# Mutating an antibody Fv against a stress-response A/B barrel domain-containing protein

Target sequence: MIKHIVMWKLKEQAEGADRATNAREMKRRLDECATVVPGILTFEVTLAQPDLEATYDVVLYSEFADRAALEGYIKHPTHQAVVPFIGAIREGRQCMDYEV

Starting Fv, numbered sequentially along each chain: VH: QVQLVQSGAEVKKPGASVKVSCKAFGYTFTYGAIHWVRQAPGQGLEWVGWILPKTGTTNYAQKFQGRVTMTRDTSISTAYMELSRLRSDDTAVYYCARANAVDENGNVRDYWGQGTMVTVSS VL: DIQMTQSPSSVSASVGDRVTIACRASQSIIDYLNWYQQRPGKAPQLLIYAADNLQSGVPSRFSGSGSGTDFTLTINSLQPEDFATYYCQQYYSPPRTFGGGTKLEIK

Folding the sequences together gives this model.
Amino acid sequence: MIKHIVMWKLKEQAEGADRATNAREMKRRLDECATVVPGILTFEVTLAQPDLEATYDVVLYSEFADRAALEGYIKHPTHQAVVPFIGAIREGRQCMDYEV
Amino acid sequence: QVQLVQSGAEVKKPGASVKVSCKAFGYTFTYGAIHWVRQAPGQGLEWVGWILPKTGTTNYAQKFQGRVTMTRDTSISTAYMELSRLRSDDTAVYYCARANAVDENGNVRDYWGQGTMVTVSS
Amino acid sequence: DIQMTQSPSSVSASVGDRVTIACRASQSIIDYLNWYQQRPGKAPQLLIYAADNLQSGVPSRFSGSGSGTDFTLTINSLQPEDFATYYCQQYYSPPRTFGGGTKLEIK
């Protein structure tokens, strides 16, 4: 099982919208990736919650059955279509992949 | 073994709501989406939407947006689909499915419930 | 939404025949296509995923081909248990739309 964890910090303004609007749109687009390949086990996109500590604005917590499922997700056209939008609205990205 | 067991047939009047259940056995219920598909008598298959059981995240076909609500209870490994403001053309068999799952041998498999007949009549 | 057009809507054939069923997508879906078999009164059963990969336990007389917009299911040497309705479905993007189905009947 592969865990794929990514956290993003968003710009205050980008793509004609504020951070909160862009975070919701990013979640909507990423959630469309939740079923795109076999072997996606967990796919959680969560926005920073106002009553919990968060130093980032958006988190993806995902689990994949194997490395082939992770690679298939990364290469999938729906995911590829989201990448430019995320790049335009983010100011930081942290990622950690690990096998268990 | 992996199994999805659905609630029994329902007869409803126009304007009512129906809630169909789908209980999962034999796998980690929070892994992967549960899809809902319907089939009107003598007709083809129509995708209604999916739910991610871990988070409750949903995605609905536009046709059903505003009338369908998908939920789950992870403590009893059960997904639900509720369809409101029923009309006669909602008469169909409603299936839940665990689509494109990967088994312990790396094989891709689908698992479908037995279907639930929902009849909407005056 | 991606429209899936299936042809023919029905076919009449004999045991031992070869049958080909076509499925066309309204835009490229690459190879993100399922083929399902449905017997009367039963849930659909997956036959083929990713256009040409047989699900484990599916007989080798079934095969899929195609990519982009044009896909084909082929059944070589029909058996009595193959008389059913067949559906394609795209899973490239939501909604996961189905073709209209092809009913395969005994001649």
């Amino acid at each position: 099982m592969i865990k794929h964890i990514v956290m993003w910090k968003l710009k205050e303004q980008a793509e004609g919208a504020d951070r909160a609007t862009n975070a919701r749109e990013m979640k909507r687009r990423l959630d469309e990736c939740a079923t795109v390949v076999p072997g996606i086990l967990t796919f959680e996109v969560t926005l920073a919650q106002p009553d919990l500590e968060a130093t980032y604005d958006v988190v993806l917590y995902s689990e994949f059955a194997d490395r082939a499922a992770l690679e298939g997700y990364i290469k999938h056209p729906t995911h590829q279509a989201v990448v430019p939008f995320i790049g335009a609205i983010r100011e930081g990205r942290q990622c950690m992949d690990y096998e268990v | 073994q992996v199994q999805l067991v659905q609630s029994g047939a329902e007869v409803k009047k126009p304007g009512a709501s129906v809630k169909v259940s789908c209980k999962a056995f034999g796998y980690t219920f929070t892994y992967g989406a549960i899809h809902w598909v319907r089939q009107a008598p003598g007709q083809g298959l129509e995708w209604v939407g999916w739910i991610l059981p871990k988070t409750g995240t949903t995605n609905y076909a536009q046709k059903f947006q505003g009338r369908v609500t998908m939920t789950r209870d992870t403590s009893i490994s059960t997904a639900y689909m509720e369809l409101s403001r029923l009309r006669s053309d909602d008469t169909a068999v409603y299936y839940c499915a665990r689509a494109n799952a990967v088994d312990e041998n790396g094989n891709v498999r689908d698992y479908w419930g037995q279907g639930t007949m929902v009849t909407v009549s005056s | 939404d991606i429209q899936m057009t299936q042809s023919p809507s029905s076919v009449s054939a004999s045991v031992g025949d070869r049958v080909t069923i076509a499925c066309r997508a309204s835009q490229s879906i690459i190879d993100y296509l399922n083929w399902y078999q449905q017997r009367p009164g039963k849930a659909p059963q997956l036959l083929i995923y990713a256009a040409d990969n047989l699900q484990s336990g599916v007989p080798s007389r079934f095969s899929g081909s195609g990519s982009g917009t044009d896909f084909t299911l082929t059944i070589n040497s029909l058996q009595p248990e193959d008389f059913a309705t067949y559906y394609c479905q795209q899973y490239y993007s939501p909604p996961r739309t189905f073709g209209g189905g092809t009913k395969l009947e005994i001649k």

All structures and binding changes here come from computation, not experiment.

## Round 1

VH V108, in CDR-H3, rests against target loop residue P38. Does V108I leave binding unchanged?

Prediction: Yes, essentially unchanged. Isoleucine still meets P38, and its extra carbon apparently adds little. The starting design remains the incumbent, the best so far.

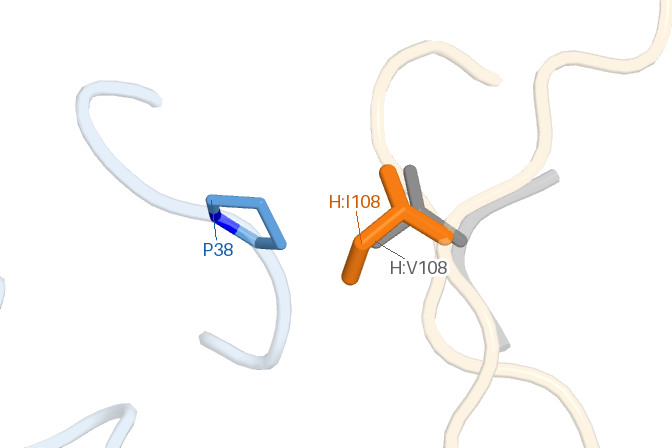
VH V108I beside target P38, with the old side chain gray, the new one orange and the target blue. These views use one predicted model apiece and draw its polar contacts as dashes; the text counts only contacts that most of the models share.

## Round 2

VL R96, in CDR-L3, hydrogen-bonds to the backbone of target T35. What is the expected effect of R96A?

Prediction: It is expected to enhance binding, and the variant becomes the incumbent. Alanine makes no steady contact, but VH N100 now bonds to the T35 backbone and touches target V37, while VL Y91 gains a backbone hydrogen bond to target H76. Contacts of VH V102 with target A65 and VL I30 with target P77 lapse. Removing the long, charged arginine may let neighbouring loops settle closer.

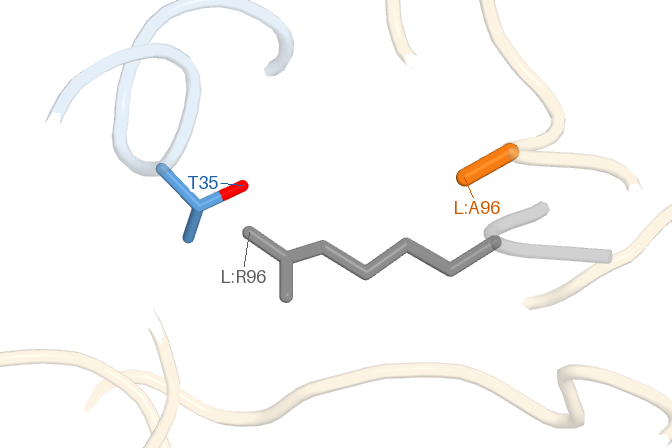
VL R96A beside target T35.

## Round 3

With VL R96A in place, VH V108 still touches target P38. Is binding diminished in the V108I variant?

Prediction: Yes, greatly, and no reliable binding arrangement emerges. The mutation was tolerated earlier, so the rearranged interface may have less spare room. Valine stays.

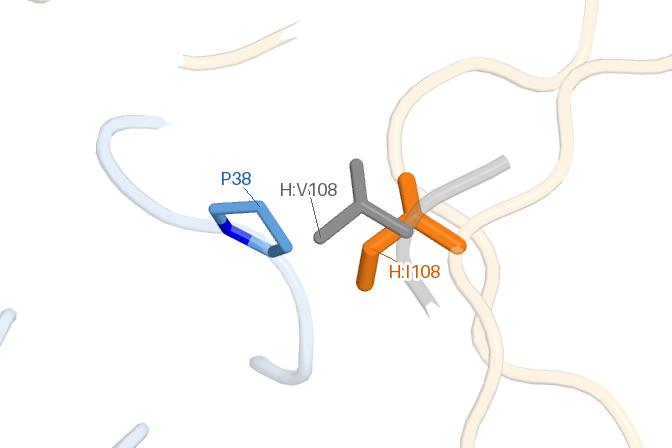
VH V108I beside target P38.

## Round 4

VH N100, in CDR-H3, contacts target V37 and P38, hydrogen-bonds to the T35 backbone and pairs backbone to backbone with G39. Does N100W leave binding unchanged?

Prediction: No, modelled binding goes up. Tryptophan gives up the T35 bond but keeps the other contacts. Its broad ring probably covers the nonpolar valine and proline better. The mutation joins the incumbent.

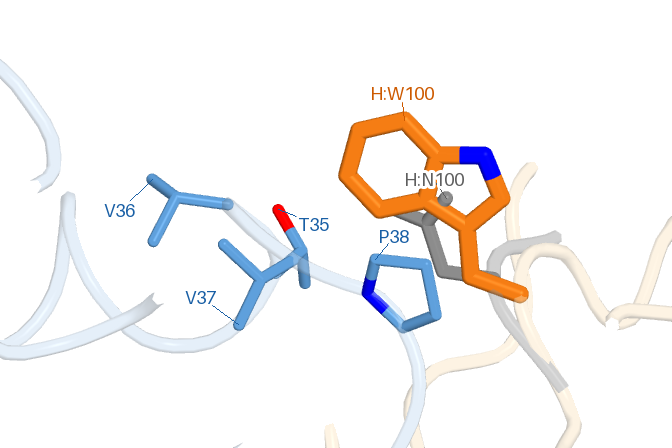
VH N100W with target T35, V36, V37 and P38.

## Round 5

VH T55, in CDR-H2, lies against E44 on a target strand. What effect is expected from T55S?

Prediction: Essentially none. Serine, lacking threonine's methyl group, only grazes E44, which suggests that this contact contributes little. The incumbent keeps threonine.

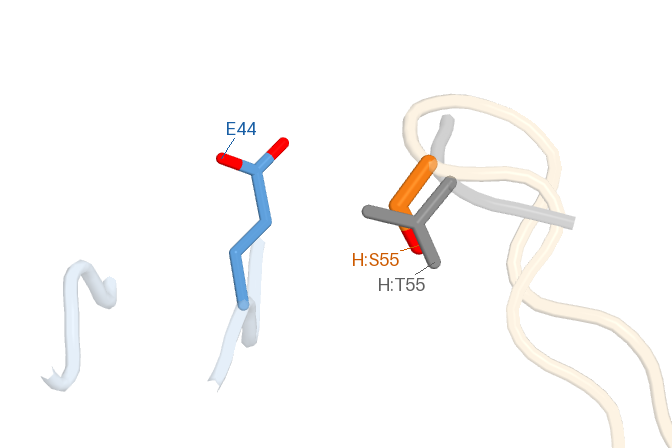
VH T55S beside target E44.

## Round 6

VH W100 covers target V37 and P38 and shares a backbone hydrogen bond with G39. Is binding diminished in the W100S variant?

Prediction: Yes, sharply. Serine bonds to the P38 backbone and touches G39, but the packing against V37 and P38 is gone. VH V102 also loses target G39, and VL P94 loses target T78. A small polar group seems unable to replace the ring's surface, and tryptophan stays.

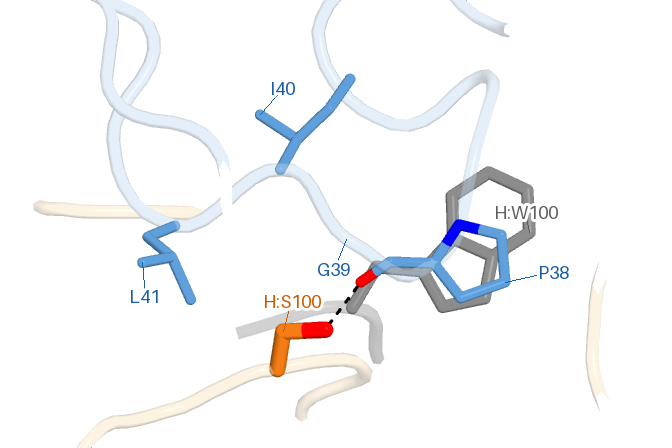
VH W100S with target P38 to L41, the old binder overlaid on the new pose.

## Round 7

VH K54, in CDR-H2, touches target T42 and forms a salt bridge with E44. Does K54E leave binding unchanged?

Prediction: No, computed binding drops steeply, and the Fv cannot be placed with confidence. Glutamate would put a negative charge beside target E44, likely turning attraction into repulsion. Lysine is retained.

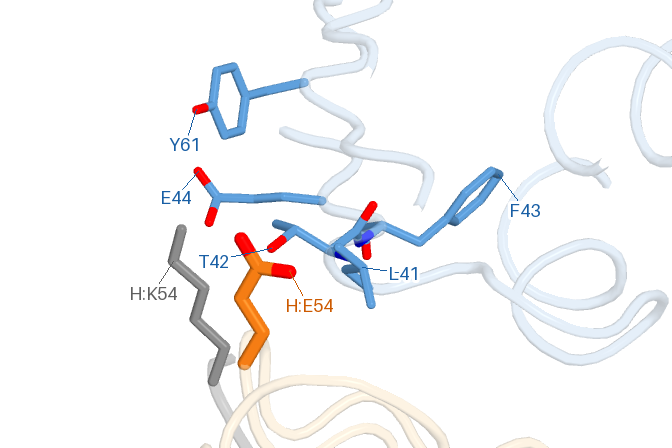
VH K54E overlaid on the earlier pose, with target L41 to E44 and Y61.

## Round 8

VH H35, in CDR-H1, sits against target T35. What is the expected effect of H35Q?

Prediction: It is expected to diminish binding greatly, with no dependable model of the complex. Flexible glutamine may lack the shape that the histidine ring supplies beside this target loop. The incumbent stands.

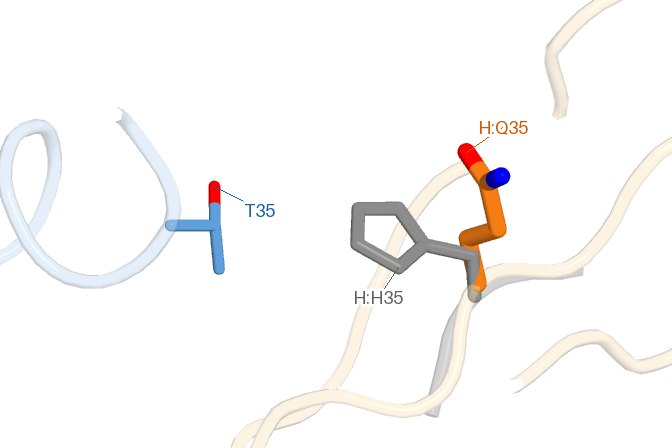
VH H35Q overlaid on the earlier pose, with target T35.

## Round 9

VH T57, in CDR-H2, contacts D31 on a target helix. Is binding diminished in the T57H variant?

Prediction: Yes, severely. The bound arrangement is uncertain, so new contacts cannot be assigned. Histidine may be too bulky beside the helix, and threonine stays.

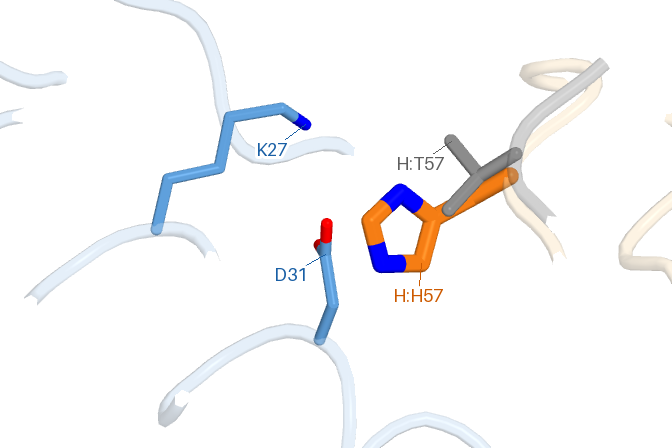
VH T57H overlaid on the earlier pose, with target K27 and D31.

## Round 10

VH W100 lies over target V37 and P38, its backbone bonded to G39. Does W100I leave binding unchanged?

Prediction: No, modelled binding falls a long way, and no convincing complex emerges. Isoleucine is nonpolar but smaller and branched, so hydrophobicity alone appears insufficient. The incumbent is unchanged.

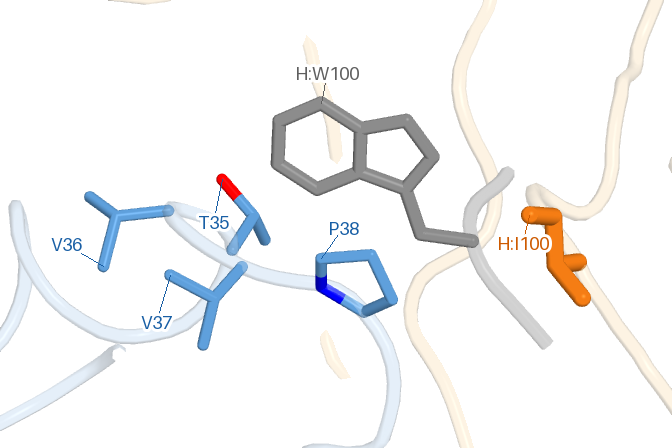
VH W100I overlaid on the earlier pose, with target T35 to P38.

## Round 11

VH G32, in CDR-H1, forms a backbone-to-backbone hydrogen bond with target strand residue L41. What should G32I do to binding?

Prediction: It is expected to weaken binding drastically, leaving the Fv's placement unresolved. Glycine probably allows a close approach of the backbones that a branched side chain obstructs. Glycine is kept.

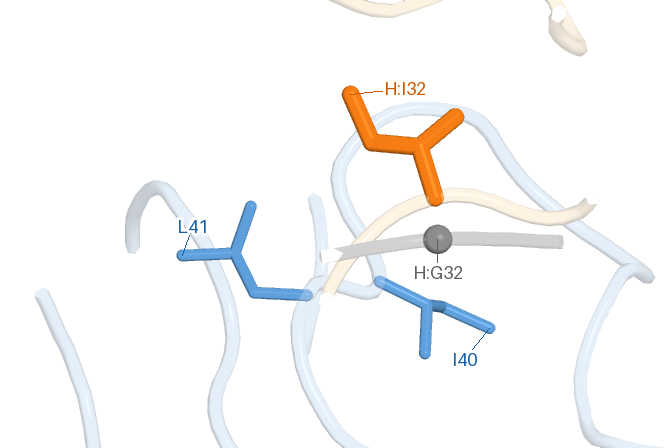
VH G32I overlaid on the earlier pose, with target I40 and L41.

## Round 12

VH W50, in CDR-H2, spans target D31, A34 and T35, where a helix ends, and hydrogen-bonds to T35. Is binding diminished in the W50T variant?

Prediction: Yes, heavily, and no trustworthy pose is found. Threonine is presumably too short to cover this patch or supply the same hydrogen bond. Tryptophan remains.

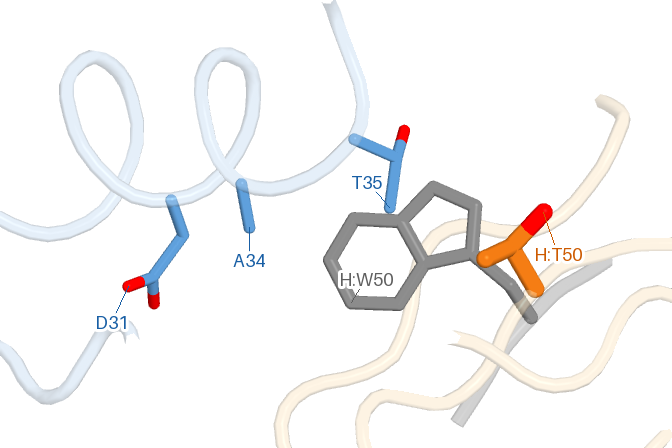
VH W50T overlaid on the earlier pose, with target D31, A34 and T35.

## Round 13

VL N53, in CDR-L2, has no consistent contact with the target. Does N53K leave binding unchanged?

Prediction: No, computed binding goes up, and the mutation enters the incumbent. Lysine has no lasting target partner either, so the contacts do not explain the gain.

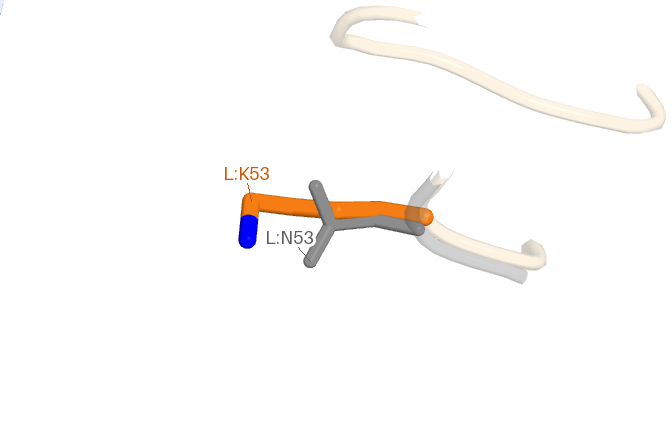
VL N53K, with no target residue near enough to draw.

## Round 14

In the incumbent carrying VL N53K, VH W100 still meets target V37 and P38 and bonds to the G39 backbone. What is the expected effect of W100I here?

Prediction: It is expected to diminish binding greatly. Isoleucine touches P38 but loses V37 and the G39 bond, while VL P94 parts from target T78. The smaller side chain likely cannot span the loop. Tryptophan stays.

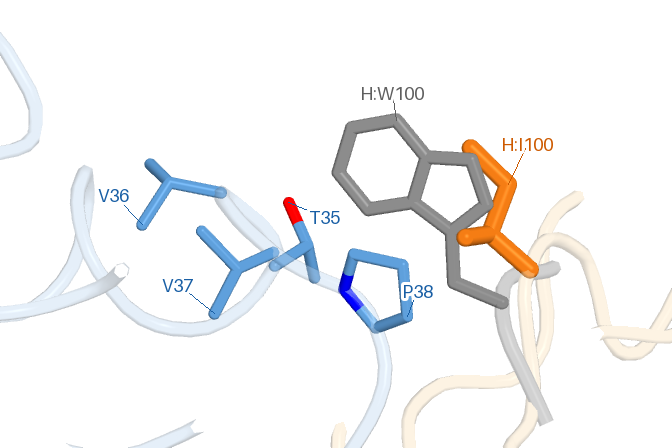
VH W100I with target T35 to P38.

## Round 15

VH L52, in CDR-H2, nestles against target helix residue A34. Is binding diminished in the L52Y variant?

Prediction: Yes, by a wide margin, with no credible bound structure. Tyrosine's longer, polar-tipped ring may not fit the space that leucine fills. The incumbent holds.

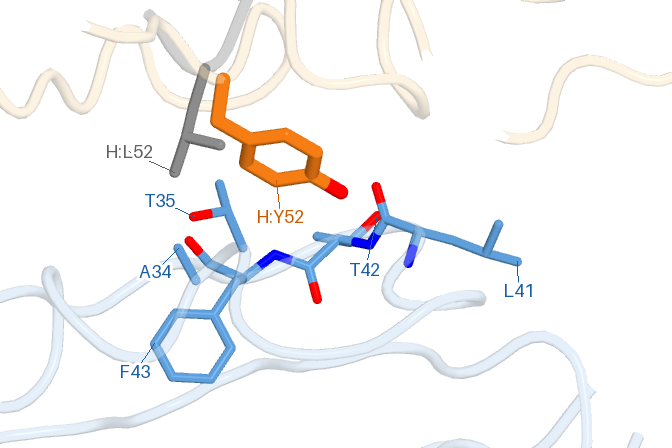
VH L52Y overlaid on the earlier pose, with target A34, T35 and L41 to F43.

## What this target wants from a binder

The best design combines VL R96A, VH N100W and VL N53K. It is predicted to bind far better than the start, with a confidently modelled interface.

Final Fv: VH: QVQLVQSGAEVKKPGASVKVSCKAFGYTFTYGAIHWVRQAPGQGLEWVGWILPKTGTTNYAQKFQGRVTMTRDTSISTAYMELSRLRSDDTAVYYCARAWAVDENGNVRDYWGQGTMVTVSS VL: DIQMTQSPSSVSASVGDRVTIACRASQSIIDYLNWYQQRPGKAPQLLIYAADKLQSGVPSRFSGSGSGTDFTLTINSLQPEDFATYYCQQYYSPPATFGGGTKLEIK

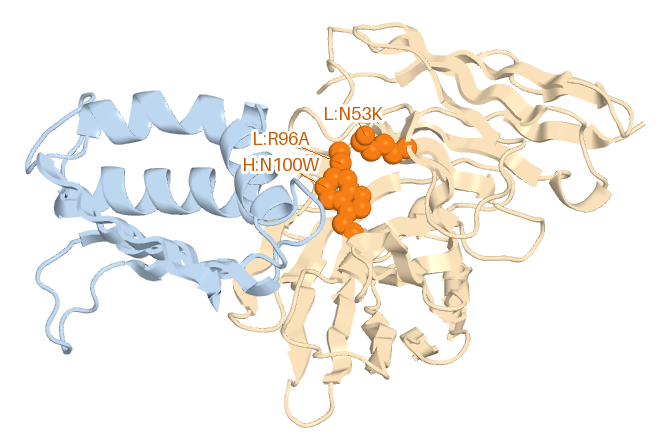
The final complex, with the target pale blue, the binder pale orange and the mutated side chains as orange spheres.

The predictions favor a broad aromatic ring at VH 100 over target V37 and P38, with VH V102 and V108 on the same target loop. Around target D31, A34 and T35, they favor tryptophan at VH 50, histidine at VH 35, leucine at VH 52 and compact threonine at VH 57. Along the target strand, they favor glycine at VH 32 for backbone pairing with L41, and a positive charge at VH 54 facing E44. VH 55 accepts threonine or serine.

VL Y32, Y91, Y92 and P94 meet the target's H76 to T78 stretch, though no round tests them. Alanine is preferred to arginine at VL 96, and lysine to asparagine at VL 53.

The predictions argue against shrinking either interface tryptophan, reversing the charge at VH 54, placing glutamine at VH 35, or adding bulk at VH 32, 52 or 57. Once VL R96A is present, they also favor keeping valine over isoleucine at VH 108.